# Nanobody recognition of a peptidase C51 domain

A tryptophan on a β-strand marks the binding site of this target, a peptidase C51 domain-containing protein from the spotted fever group. Aromatic and aliphatic side chains share the site with several lysines.

Target sequence: MSGLKQTKNGWHFVKAGNRDNSFIQAQKFANQGYFVVSVYKDANPKRAGHIAVVIPSSKDIEKIKNEGLDTAQAGNINFSCSSLKKGFRNKKDAFKNNEIKFYYYKI

Starting nanobody: EVQLVESGGRLVRTGGSLRLSCAASGRTDTTLMMGWFRQAPGKEREVVAAIPLSDDATWHADFVKGRFTISRDNAKNTVYLQMNSLKPEDTAVYYCAAFADGTGDDPLDIYWGQGTQVTVSS

This is the structural model for those sequences.
């Protein structure tokens, strides 16, 4: 009985057509109080994927496009926001392309 | 294949502390993030805290900030929820969740534990 795989009940993909719209829509959900995650799966199977939590932000649209969303950073206390771009500084093509997917949680 | 076993839930008094544990086993090599959710009677399940396993980022819901802390022990494939300054409103079944690399076109699969009851008396 333990360890049963559950359905993805309550998780919704942010479908937005392109990268910039996905950033904007994901930030809107986070600003509305939803739990929003960013997910990246590297096409190279030897490279680890990436997940981060999107936090609320008052960034304007141009900053969202250039820097990406604010995400939760380091430690057991959130000391600072870090932009999504900074988290992908070693994977710049992944950040530039529509390769980062977003999900929000709502029952 | 990921099995999650929560432990540590019990009855505590208001203002008390409690630590929950969630041990992961099975195919944990594809797990990207773990987290804690809770569900009180008659309410929707809500996220409490999350920790990605690929970096040190943590997230805590506003209603628990300063009181609850998620942490992990990678050697034991275990995440913890340290719960301080407990309130009657924290009474709920607490569920561990694991977020793994998805299959096919899905980038994410989600696994749940069976839950552990936390009851905070006034």

Structures and outcomes here are all computed, and every verdict on binding comes from scoring a predicted interface. Numbering is sequential along each chain, and residues belong to the nanobody unless assigned to the target. Each candidate is made from the best design so far and compared with it; only improvements are carried forward.

## Ala57Leu + Tyr111Ala

Ala57 in CDR2 rests against target Gln73, and Tyr111 in CDR3 against target Lys5. The pair of replacements is predicted to be tolerated, without gain. Leu57 meets target Ala72, Ala111 makes no lasting contact, and Asp106 loses its salt bridge to target Lys8. These lysine contacts may contribute little.

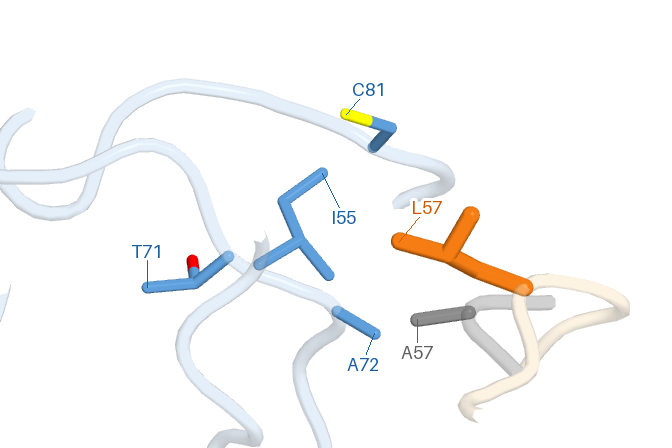
Ala57Leu near target Ile55, Thr71, Ala72 and Cys81, with the old binder laid onto the new pose (old side chain gray, new orange, target blue). The close-ups each come from a single predicted structure, whose polar contacts are dashed; the text follows the consensus of the predictions, so the two can differ.

## Gly102Asp

The backbone of Gly102 in CDR3 hydrogen-bonds to target Lys41. With aspartate, the modelled interaction is essentially unchanged. The binder shifts, giving up that bond and the Asp106 salt bridge, while Pro107 reaches target Lys8, perhaps in compensation.

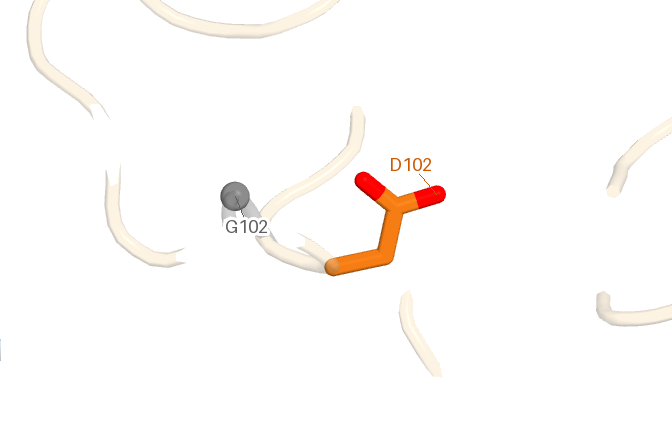
Gly102Asp, with the old binder laid onto the new pose and no target residue near enough to draw.

## Asp55Asn

Asp55 in CDR2 has no consistent partner. Its replacement is favored by the calculation and carried forward. The pose adjusts, and Asn55 lies against target Ala74. A neutral amide is probably easier than a carboxylate to place beside this nonpolar residue.

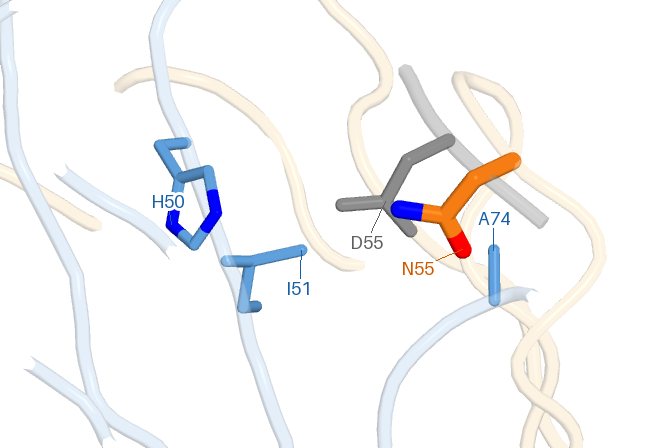
Asp55Asn beside target His50, Ile51 and Ala74.

## Phe99Tyr

Phe99 in CDR3 sits among target Trp11, Phe35 and Ile51. This candidate is far inferior by the score, and no reliable pose emerges. In the present loop context, the added hydroxyl may be hard to accommodate among nonpolar neighbors.

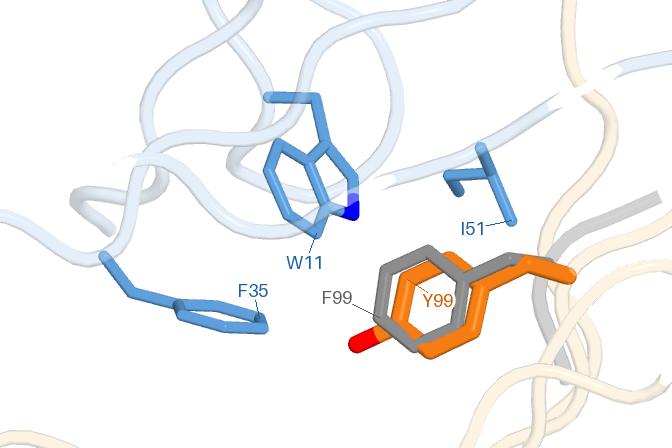
Phe99Tyr with target Trp11, Phe35 and Ile51.

## Gly102Trp + Thr103Val

In CDR3, Gly102 bonds to target Lys41, while Thr103 grazes target Lys5 and Lys41. The modelled interaction gets weaker. Both new residues merely brush target Lys41, and the shifted binder, despite some new packing, loses the contact of Phe99 with target Ile51. Added bulk may displace the loop, though neither replacement is isolated.

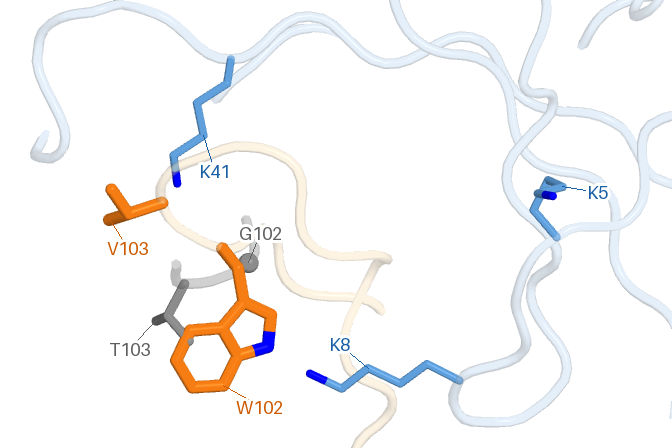
Gly102Trp + Thr103Val near target Lys5, Lys8 and Lys41.

## Pro52Trp

Pro52 in CDR2 only just reaches target Ile51. Tryptophan is about equal by the score and is not kept. It hydrogen-bonds to the backbone of target Ile51 and covers target Val53, Ala72, Gln73 and Ala74. However, Ala50 and Ala57 lose contacts, so gains and losses may cancel.

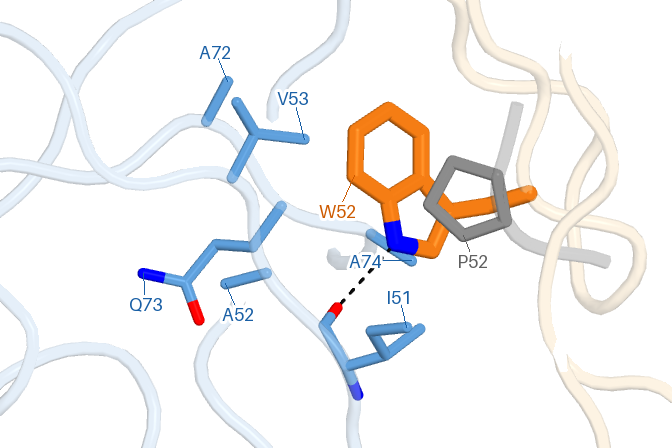
Pro52Trp beside target Ile51 to Val53 and Ala72 to Ala74.

## Gly102Tyr + Tyr111Asp

Gly102 holds its backbone bond to target Lys41, whereas Tyr111 now has no regular partner. The combination is predicted to be damaging. Neither new residue engages the target. The binder moves, and although Asp101 gains a salt bridge to target Lys41, Leu32 leaves target Gly49 and Phe99 leaves target Ile51. The resemblance to the Trp102 candidate suggests that a large ring here disturbs packing elsewhere.

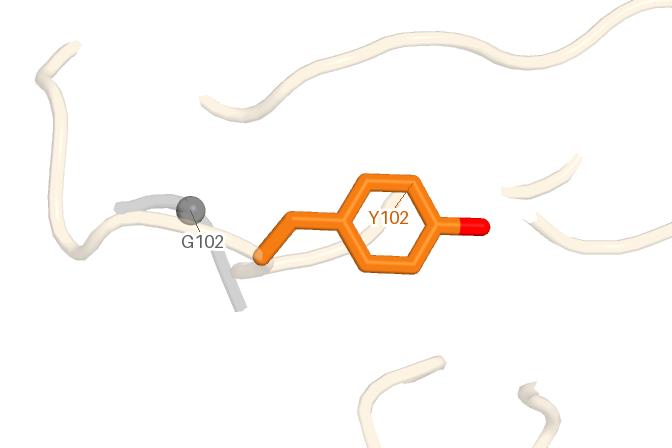
Gly102Tyr, with the old binder superposed on the new pose and no target residue within drawing range.

## Leu108Thr

Leu108 in CDR3 nestles against target Val39 and Tyr103. Threonine is strongly disfavored by the calculation, which yields no dependable placement for the binder. A shorter, polar side chain probably cannot cover this hydrophobic strand surface.

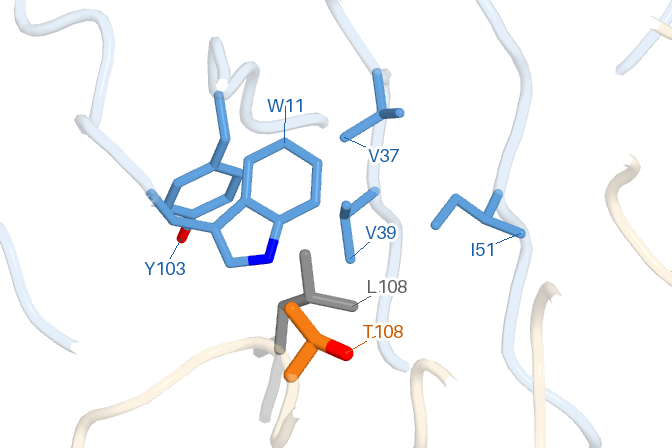
Leu108Thr with target Trp11, Val37, Val39, Ile51 and Tyr103.

## Asp101Glu + Pro107Trp

In CDR3, Asp101 skims target Lys41 and Gly49, and Pro107 contacts target Val39, Lys41, Lys101 and Tyr103. The candidate is superior by the score and becomes the best design so far. Glu101 hydrogen-bonds to the backbone of target Gly49, Trp107 lies against target Phe13 and Lys101, and framework Phe37 gains target Trp11. Longer reach and a broad aromatic face may both help, but their contributions cannot be separated.

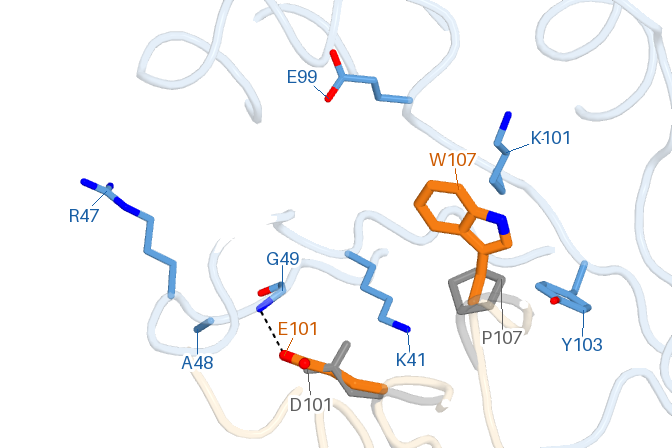
Asp101Glu + Pro107Trp among target residues including Lys41, Gly49, Lys101 and Tyr103.

## Asp106Glu

Asp106 in CDR3 now makes only glancing contact with target Lys5 and Lys41. Lengthening it weakens the modelled interaction. Glu106 gains a backbone hydrogen bond to target Lys41, so the contacts do not explain the decline.

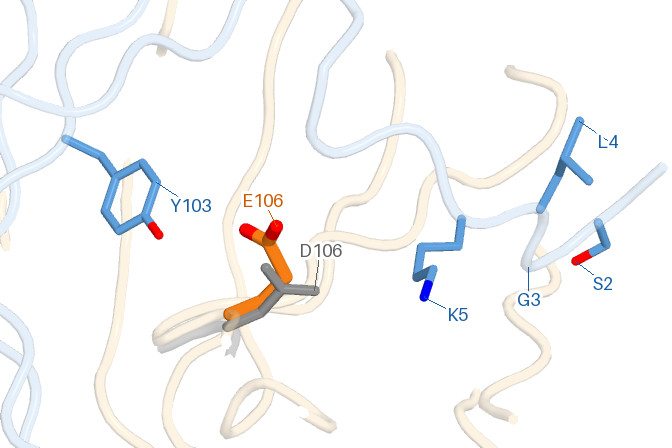
Asp106Glu near target Ser2 to Lys5 and Tyr103.

## Asp109Thr

Asp109 in CDR3 has no persistent target contact at this stage. Threonine is inferior by the score. It finds no partner either, but the pose shifts, which suggests an indirect effect through loop shape or charge.

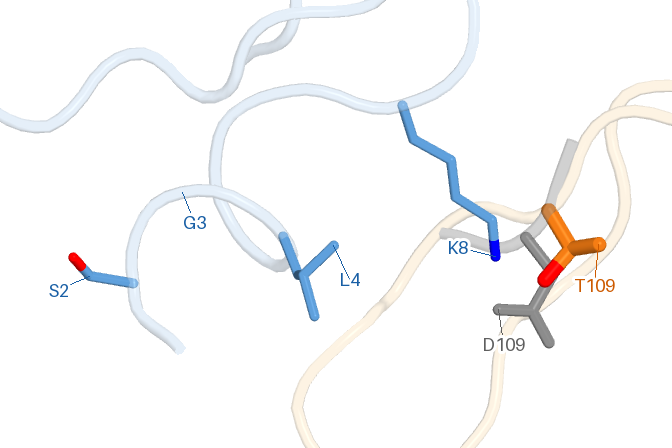
Asp109Thr near target Ser2, Gly3, Leu4 and Lys8.

## Ala57Leu

Ala57 now fits against target Ala72, Gln73 and Ala74. Leucine is predicted to be severely damaging. It lies instead on target Phe79 and Ser80, and in the altered pose Leu108 loses target Tyr103. Leucine is tolerated in the starting design alongside Tyr111Ala, so the closer seating of CDR2 may now leave it less room.

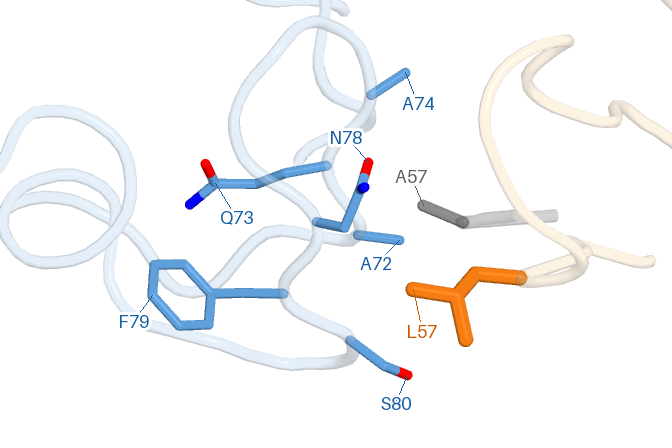
Ala57Leu with target Ala72 to Ala74 and Asn78 to Ser80.

## Leu108Ile + Ile110Tyr

In CDR3, Leu108 covers target Val39 and Tyr103, and Ile110 leans on target Trp11. The modelled interaction gets much weaker. Ile108 keeps the same partners, while Tyr110 contacts target Asn9 and Trp11 and bonds to the backbone of target Lys8 and Asn9. Yet Phe37 loses target Trp11 and Phe99 loses target Ile51. Whichever replacement is responsible, the new bonds seem not to repay the disturbed packing.

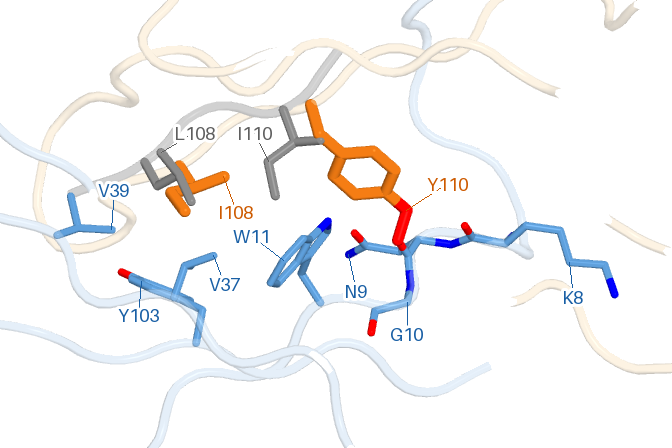
Leu108Ile + Ile110Tyr with target Lys8 to Trp11, Val37, Val39 and Tyr103.

## Phe99Tyr with Glu101 and Trp107 present

Phe99 now touches target Trp11 and Ile51. Tyrosine is predicted to be advantageous and is carried forward. It keeps both partners and adds target Phe35. Since the same replacement is strongly disfavored before Asp101Glu + Pro107Trp, that pair probably seats the ring so that a hydroxyl fits.

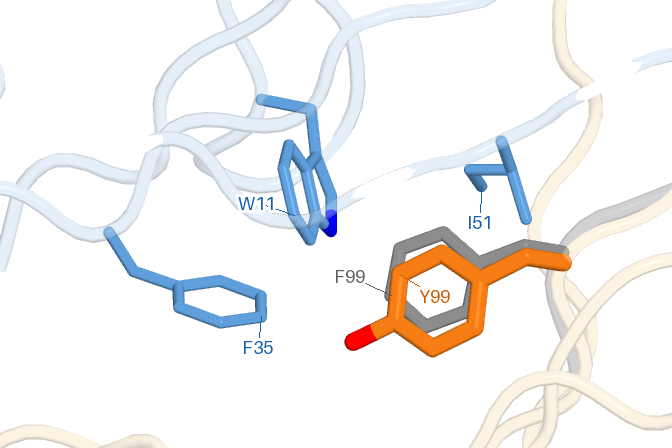
Phe99Tyr among target Trp11, Phe35 and Ile51.

## Leu32Ile + Ile110Tyr

Leu32 in CDR1 lies over target Gly49 and Ile51, and Ile110 against target Trp11. The calculation heavily disfavors this pair and gives no trustworthy pose. Tyr110 is common to two poor candidates and may be too large, but it is never tested alone, and altered branching at position 32 could also matter.

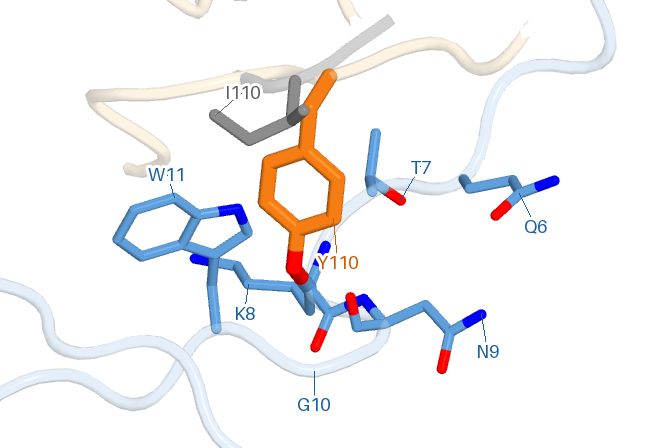
Ile110Tyr beside target Gln6 to Trp11.

## Glu101Tyr

Glu101 in CDR3 hydrogen-bonds to the backbone of target Gly49. Tyrosine is far inferior by the score. Its ring rests on target Lys41 and Gly49 without that bond, while Leu32, Phe37 and Trp107 lose target Gly49, Trp11 and Phe13, respectively. Glutamate may act as an anchor that keeps the other contacts aligned.

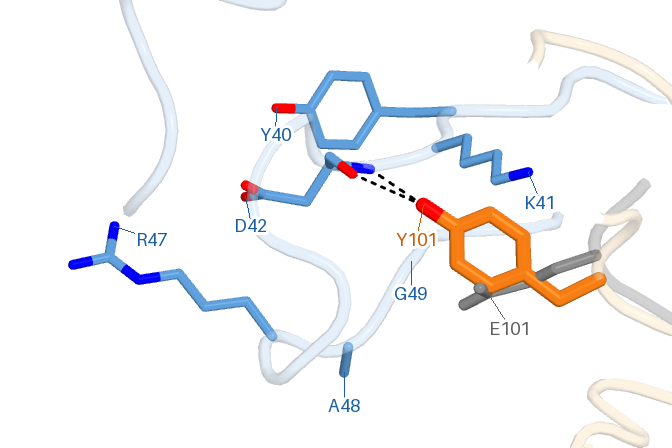
Glu101Tyr near target Tyr40 to Asp42 and Arg47 to Gly49.

## Asp55Asn + Phe99Tyr + Asp101Glu + Pro107Trp

The best design overall carries these four replacements. It is far superior to the start by the score, and its interface is predicted with moderate confidence.

Final sequence: EVQLVESGGRLVRTGGSLRLSCAASGRTDTTLMMGWFRQAPGKEREVVAAIPLSNDATWHADFVKGRFTISRDNAKNTVYLQMNSLKPEDTAVYYCAAYAEGTGDDWLDIYWGQGTQVTVSS

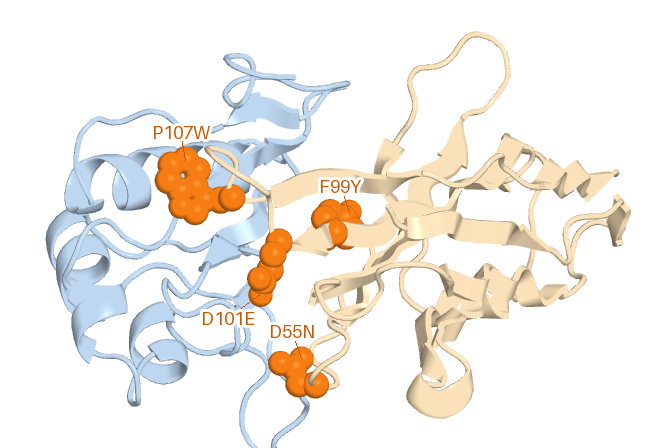
The final complex, with the target pale blue, the binder pale orange and side chains that differ from the start as orange spheres.

## What the target wants

The predictions favor well-fitted hydrophobic cover of target Trp11, Phe35 and Ile51. Tyr99 spans all three, supported by Phe37 and Ile110 at the tryptophan, Val47 and Trp59 at the phenylalanine, and Leu32 and Met33 at the isoleucine. Nearby, they favor leucine at 108 over target Val39 and Tyr103. They also favor tryptophan at 107, reaching target Phe13, together with glutamate at 101, bonded to target Gly49. Tyrosine at 99 is favored only with this pair present.

At the edges, the calculations prefer a neutral amide at 55, a small side chain at 57 once CDR2 is closely seated, and aspartate at 106 and 109. They argue against a short polar residue at 108 and a large ring at 101 and, less certainly, at 102 or 110. Extra local contacts bring no predicted benefit in this series when they cost packing on target Trp11 or Ile51.